# Mutating a minibinder against a helix-turn-helix regulator

A tryptophan, next to a methionine in a late helix of the target, supplies one of the bulkiest side chains in this binding site. The target is a helix-turn-helix transcriptional regulator from Desulfobacter, possibly one domain of it, and the binder is a 94-residue helical miniprotein.

Target sequence: MSIKETLSVKLEKEYGPVTFGRALWAYRKGEEMTQTELAQALGISSSSLCDLEKGRTIPTVRRAAKIAKQLGQSEKMWVQLAVQDSFTDAGLNYRISVA

Starting binder: KIKKLFYYAVLYIKIMEEDDKDKELLELMEEAVKEVFEDKKVKSIKEVRKAIRKKFDELEKKIIKNSKDPDSKDIVKKFKEYKFQIMLLAFIIN

Here is the predicted structure of the unmutated complex.
């Protein structure tokens, strides 16, 4: 386990897990965008964006990769978040990573 | 909160420096973060987030201005990825 992975586990224990929706929310807030603005940038409705941010919808691998590309962000990170969300939603306690 | 953010932000950047080819870029980003926390006028976590974002936006403009070859697209992309990871950390620590 790398030092980076150990730090991630420590932060998750102290502040809770980072979900795809939480990361997407943090991206939007950090870029000082409204939900409408980000939804337009992603080509989705504002209600769909809200569902993603709140975790009501977990994106597929394909959708997560597309969103990452549209944001100019790492597909590795965003796909990993989406897959981890799916495992968590299924009640599976596996830590996954994308190499 | 602000002390923890500074500690974890600098630690996270140093870890990325050890595991990544982008040492020079990450050193510039670390310097930007340190400047924000050395400025005693910044007193809230919200102000820290904005100041870091502003410093990173300024650095991004310099990187784009200096990027005239194909490899420069990769540097801008990597900068945006690192910027988000540090900003995400700033929103997690609240």
């Amino acid at each position: 386990m790398s030092i980076k992975e150990t730090l991630s586990v420590k932060l998750e224990k102290e502040y809770g897990p980072v979900t795809f929706g939480r990361a997407l929310w943090a991206y939007r807030k950090g870029e000082e965008m409204t939900q409408t603005e980000l939804a337009q940038a992603l080509g989705i409705s504002s209600s769909s964006l809200c569902d993603l941010e709140k975790g009501r919808t977990i994106p597929t691998v394909r959708r997560a990769a597309k969103i990452a590309k549209q944001l100019g962000q790492s597909e590795k990170m965003w796909v990993q978040l989406a897959v981890q969300d799916s495992f968590t939603d299924a009640g599976l306690n596996y830590r996954i990573s994308v190499a | 909160k602000i002390k923890k953010l500074f500690y974890y932000a600098v630690l996270y950047i140093k870890i990325m420096e050890e595991d990544d080819k982008d040492k020079e870029l990450l050193e510039l980003m670390e310097e930007a973060v340190k400047e924000v926390f050395e400025d005693k006028k910044v007193k809230s976590i919200k102000e820290v987030r904005k100041a870091i974002r502003k410093k990173f936006d300024e650095l991004e403009k310099k990187i784009i201005k200096n990027s005239k070859d194909p490899d420069s697209k990769d540097i801008v992309k990597k900068f945006k990825e690192y910027k988000f990871q540090i900003m995400l950390l700033a929103f997690i620590i609240n």

Each step mutates the best design so far and compares the result with it. All structures and effects described here are computed predictions for the interface, and none is measured.

## Step 1: E27K/F91I

Binder E27, in helix 2, has no steady contact with the target, while F91, in helix 4, lies against target W25, A26, K29 and G30. The pair is predicted to destabilize the complex strongly and is dropped. K27 stays clear of the target, and I91 loses G30. A branched side chain may cover this patch less well than a flat ring, though the charge reversal could also contribute.

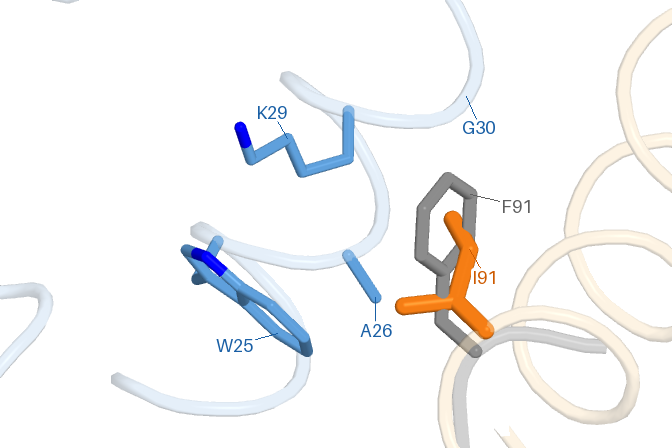
F91I beside target W25, A26, K29 and G30, with the old side chain gray, the new one orange and target residues blue. These views use one predicted model apiece and draw its polar contacts as dashes; the discussion ignores those that don't recur across predictions.

## Step 2: Y8W/K77L

Binder Y8, in helix 1, rests on target L7 and L11 and hydrogen-bonds to target E14. Binder K77 only grazes target G72 and Q73. Together the mutations are predicted to destabilize the complex. W8 keeps both leucines and reaches target K10 but loses the hydrogen bond, while L77 makes no steady contact. The missing hydroxyl is a plausible, unisolated cause.

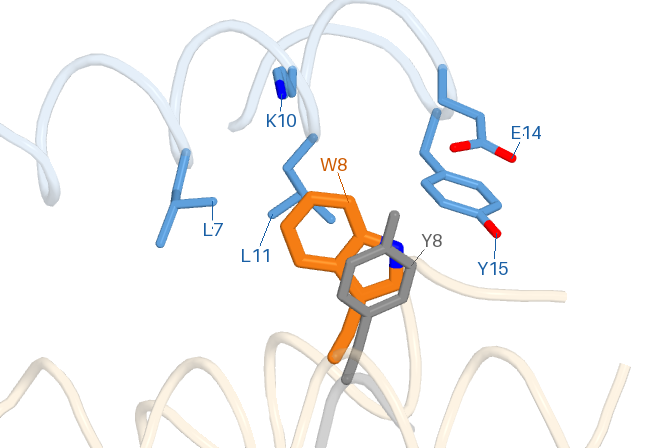
Y8W with target L7, K10, L11, E14 and Y15.

## Step 3: F91Y

This time binder F91, on target W25, A26, K29 and G30, changes alone. Tyrosine is predicted to stabilize the complex and is carried forward. Y91 retains W25, K29 and G30, without A26. No new hydrogen bond explains the gain, although a ring with a polar tip may suit a patch bordered by lysine.

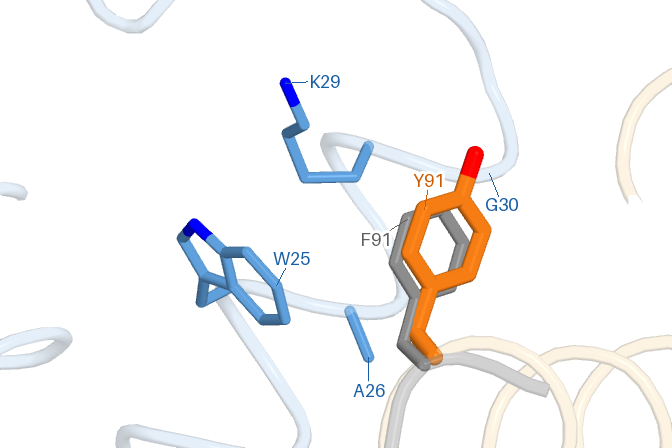
F91Y with target W25, A26, K29 and G30.

## Step 4: K50R/I93A

Binder K50, in helix 3, has no lasting target contact, and I93, in the terminal loop, touches target Y15. The prediction is a large destabilization. R50 gains a salt bridge to target E32 and A93 still meets Y15, but binder Y8 loses its hydrogen bond to target E14. The new bridge apparently cannot offset the costs, which may include reduced nonpolar bulk.

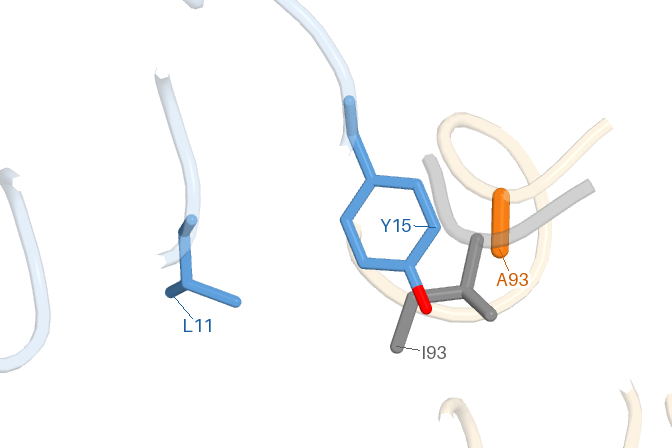
I93A with target L11 and Y15.

## Step 5: L11Q

Binder L11, in helix 1, leans on target L7. With glutamine, predicted stability is essentially unchanged, and the mutation is not kept. Q11 only brushes L7, suggesting that the original contact contributes little.

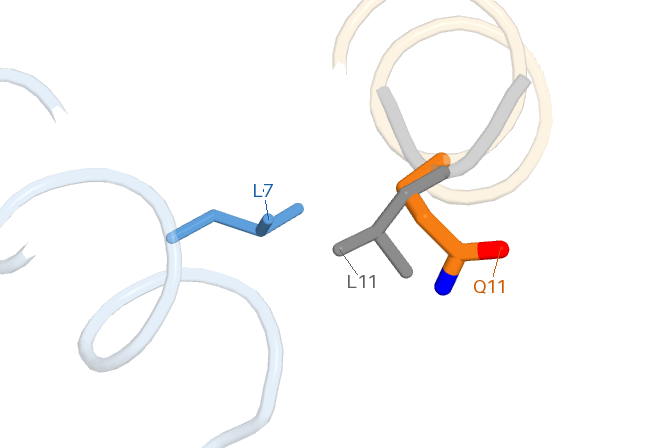
L11Q beside target L7.

## Step 6: F84L

Binder F84, in helix 4, nestles among target A23, Y27, Q73, M77 and W78. Leucine here is predicted to destabilize the complex severely. The binder can no longer be placed reliably, so its new contacts are unknown. Leucine is also hydrophobic, which suggests that this pocket needs the size or flat shape of a ring.

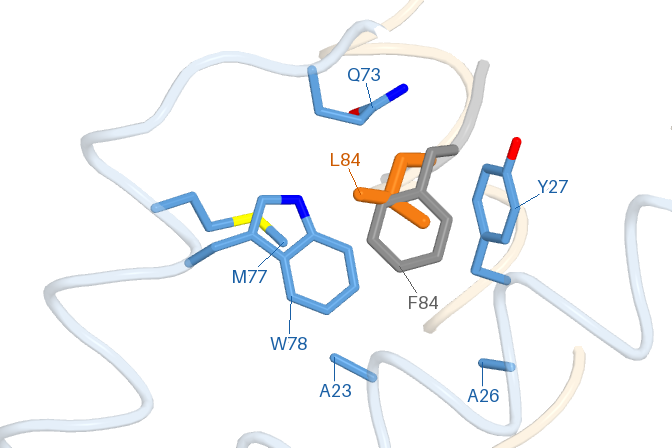
F84L with target A23, A26, Y27, Q73, M77 and W78.

## Step 7: L11Q/E31K

Binder L11, the neighbor of target L7, changes again, now with binder E31, a helix 2 residue away from the interface. The complex is predicted to be about as stable as before, and neither mutation stays. Q11 again skims L7 and K31 makes no steady contact, so both positions appear tolerant.

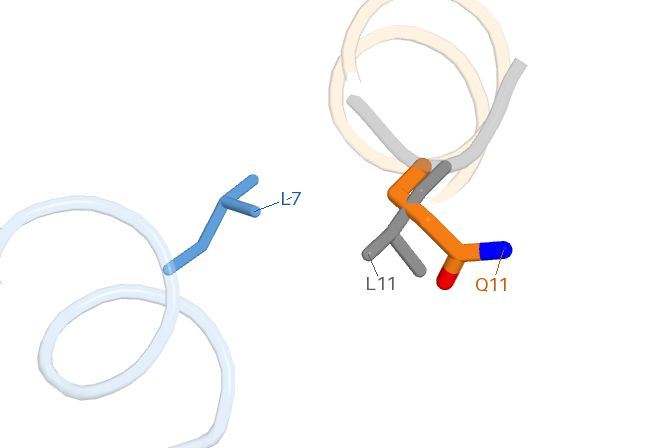
L11Q, from the double mutant, beside target L7.

## Step 8: R53Q

From helix 3, binder R53 hydrogen-bonds to the backbone of target G30, lies along target E31 and E32, and forms a salt bridge with E32. A large destabilization is predicted for glutamine. No dependable binding arrangement emerges. Being shorter and neutral, glutamine probably cannot replace arginine against this acidic patch.

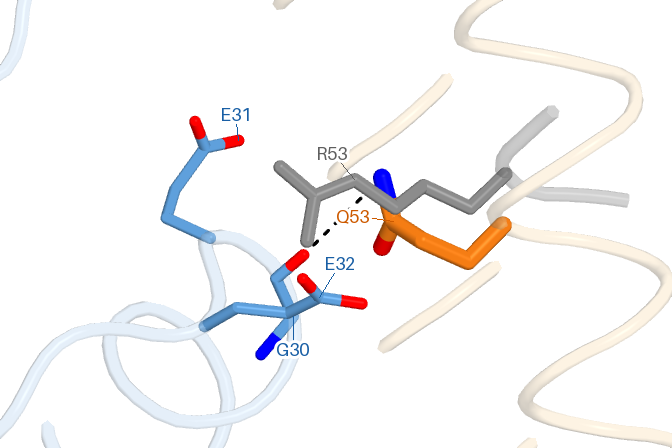
R53Q with target G30, E31 and E32.

## Step 9: M87Q/Y91I

Binder M87, in helix 4, has no steady target contact, whereas Y91 covers target W25, K29 and G30. This combination is predicted to destabilize the complex greatly. The binder's placement becomes uncertain. Removing the ring is a likely cause, consistent with step 1, but M87Q may share responsibility.

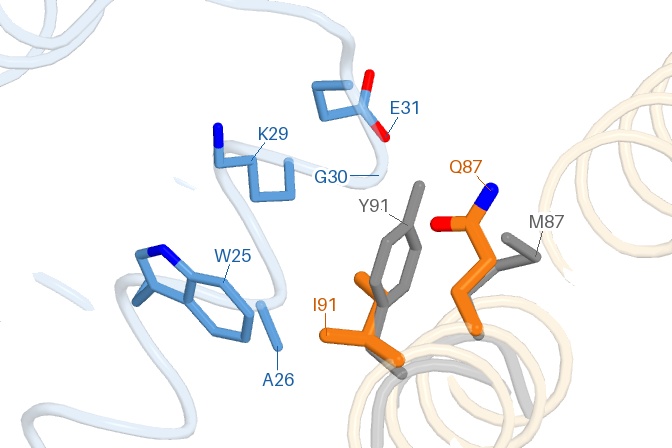
Y91I and M87Q with target W25, A26, K29, G30 and E31.

## Step 10: L88M

Binder L88, in helix 4, touches target V18. Methionine is predicted to destabilize the complex. M88 keeps V18 and reaches target A23 and A26, while the salt bridge of binder R53 shifts from target E32 to E31. The longer, more flexible side chain may disturb the surrounding fit despite touching more of the target.

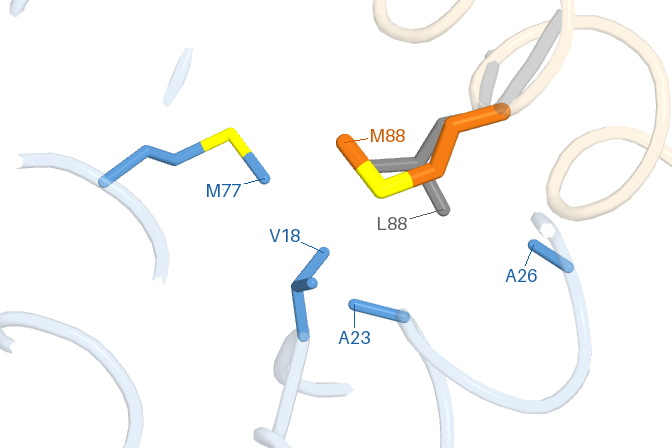
L88M with target V18, A23, A26 and M77.

## Step 11: R53Y/Y91Q

Binder R53 engages target G30, E31 and E32, and Y91 sits on target W25, K29 and G30. Replacing both is predicted to destabilize the complex sharply. Y53 merely grazes G30, with no salt bridge, and Q91 contacts W25, A26 and K29 but not G30. Binder K80 also loses its backbone hydrogen bond to target Q73. Either the lost charge or the lost ring at position 91 could be responsible.

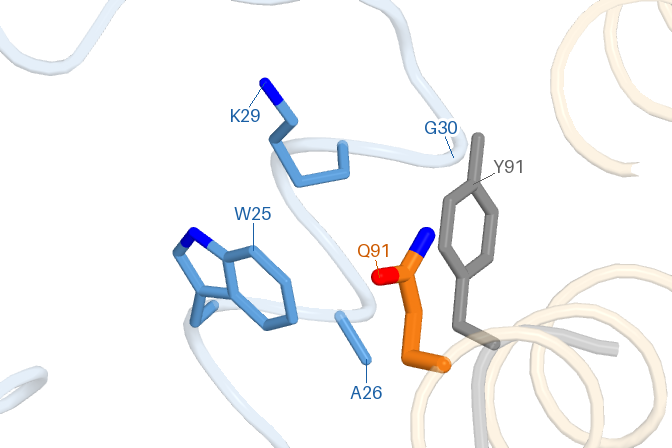
Y91Q with target W25, A26, K29 and G30.

## Step 12: I15E/L89I

Binder I15, in helix 1, meets target I3, K4 and L7, and L89, in helix 4, meets target L11. Predicted stability hardly moves, so the pair is set aside. E15 gives up L7 but hydrogen-bonds to the backbone of target K4, while I89 only brushes target L11. The polar gain may balance the lost packing.

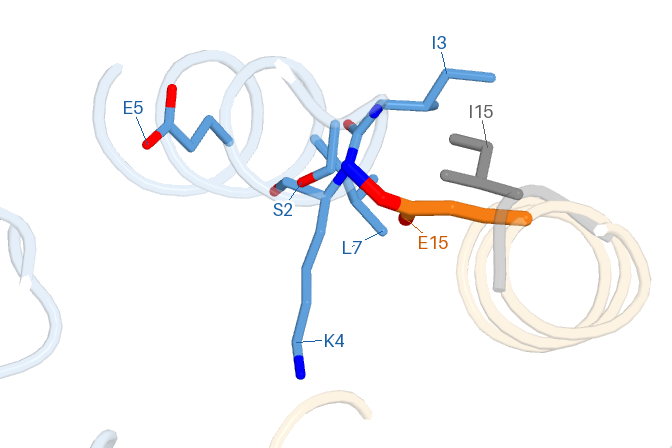
I15E with target S2, I3, K4, E5 and L7.

## Step 13: F84Q

Binder F84, surrounded by target A23, Y27, Q73, M77 and W78, now becomes a polar residue. The change is predicted to destabilize the complex strongly. Q84 retains only Q73, and binder K80 loses its backbone hydrogen bond to that residue. As with leucine, the likely problem is an underfilled pocket.

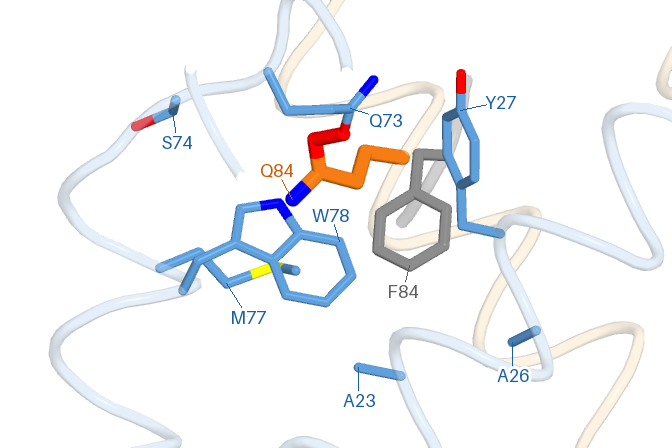
F84Q with target A23, A26, Y27, Q73, S74, M77 and W78.

## Step 14: K1S/E81Q

Binder K1, at the start of the chain, has no steady target contact, and E81, in helix 4, lies against target Q73 and S74. These mutations are predicted to stabilize the complex, and both are carried forward. S1 remains off the target, Q81 keeps the same partners, and binder L88 gains target A23. A neutral amide may be easier to bury than a carboxylate, but neither mutation is tested alone.

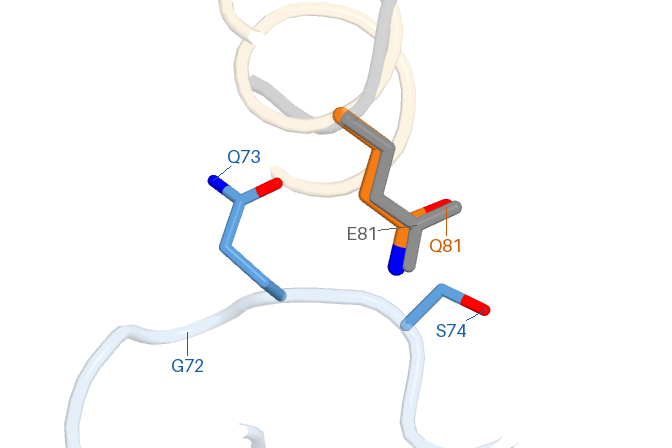
E81Q with target G72, Q73 and S74.

## Step 15: N94L

Binder N94, the last residue, lightly touches target Y15. For leucine, the predicted destabilization is large. L94 touches Y15 just as lightly, while binder L88 loses target A23 and binder I92 loses target R22. The end of helix 4 may shift, though the contacts do not readily explain so large an effect.

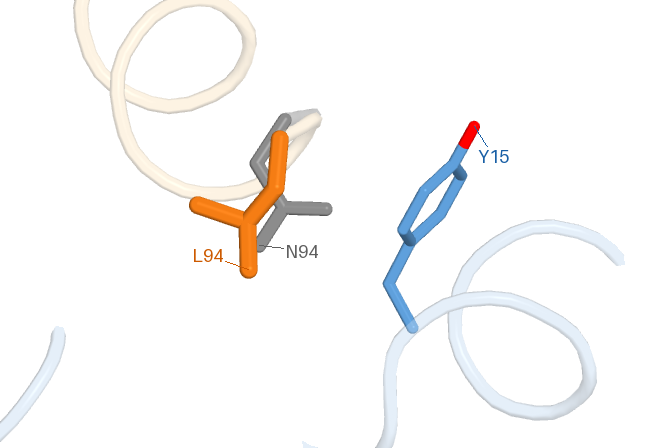
N94L beside target Y15.

## Step 16: I93A

In the best design so far, binder I93 contacts target L11 and Y15. Alanine, now on its own, is predicted to destabilize the complex. A93 keeps Y15 but loses L11, and binder L88 loses target A23. Isoleucine's bulk probably helps seat this end of the binder, in keeping with step 4.

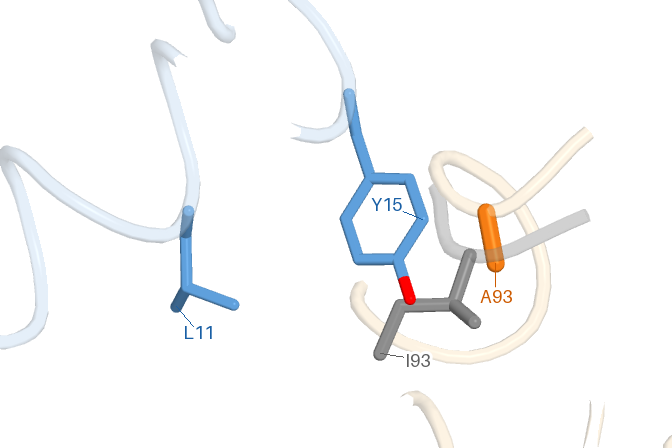
I93A as a single mutation, with target L11 and Y15.

## The resulting design

The best design overall comes from step 14 and carries K1S/F91Y/E81Q. It is predicted to form a much more stable complex than the starting binder, with a confidently modelled interface.

Final binder: SIKKLFYYAVLYIKIMEEDDKDKELLELMEEAVKEVFEDKKVKSIKEVRKAIRKKFDELEKKIIKNSKDPDSKDIVKKFKQYKFQIMLLAYIIN

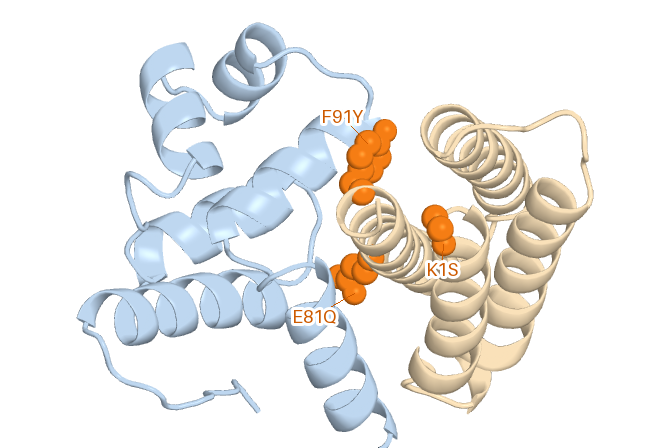
The whole final complex, with the target pale blue, the binder pale orange and side chains that differ from the start as orange spheres.

## What this target wants

The predictions favor an interface built around binder helix 4. Keep phenylalanine at position 84, in the pocket lined by target Y27, M77 and W78, and tyrosine at 91, against target W25, K29 and G30. Leucine is preferred to methionine at 88, and isoleucine to alanine at 93. Glutamine at 81 is favored in combination with serine at 1.

Beyond that helix, the predictions favor arginine at binder position 53, facing target E31 and E32. Tyrosine at 8, hydrogen-bonded to target E14, also looks worth keeping, though its only replacement comes in a pair. Binder positions 11, 15, 31 and 89 tolerate the changes tried.

The predictions argue against replacing the ring at 84, removing the charge at 53 or placing leucine at 94. Every variant without a ring at 91 also fares poorly, although each carries a second mutation. Added contacts alone do not ensure a predicted gain, so check what each mutation costs elsewhere in the interface.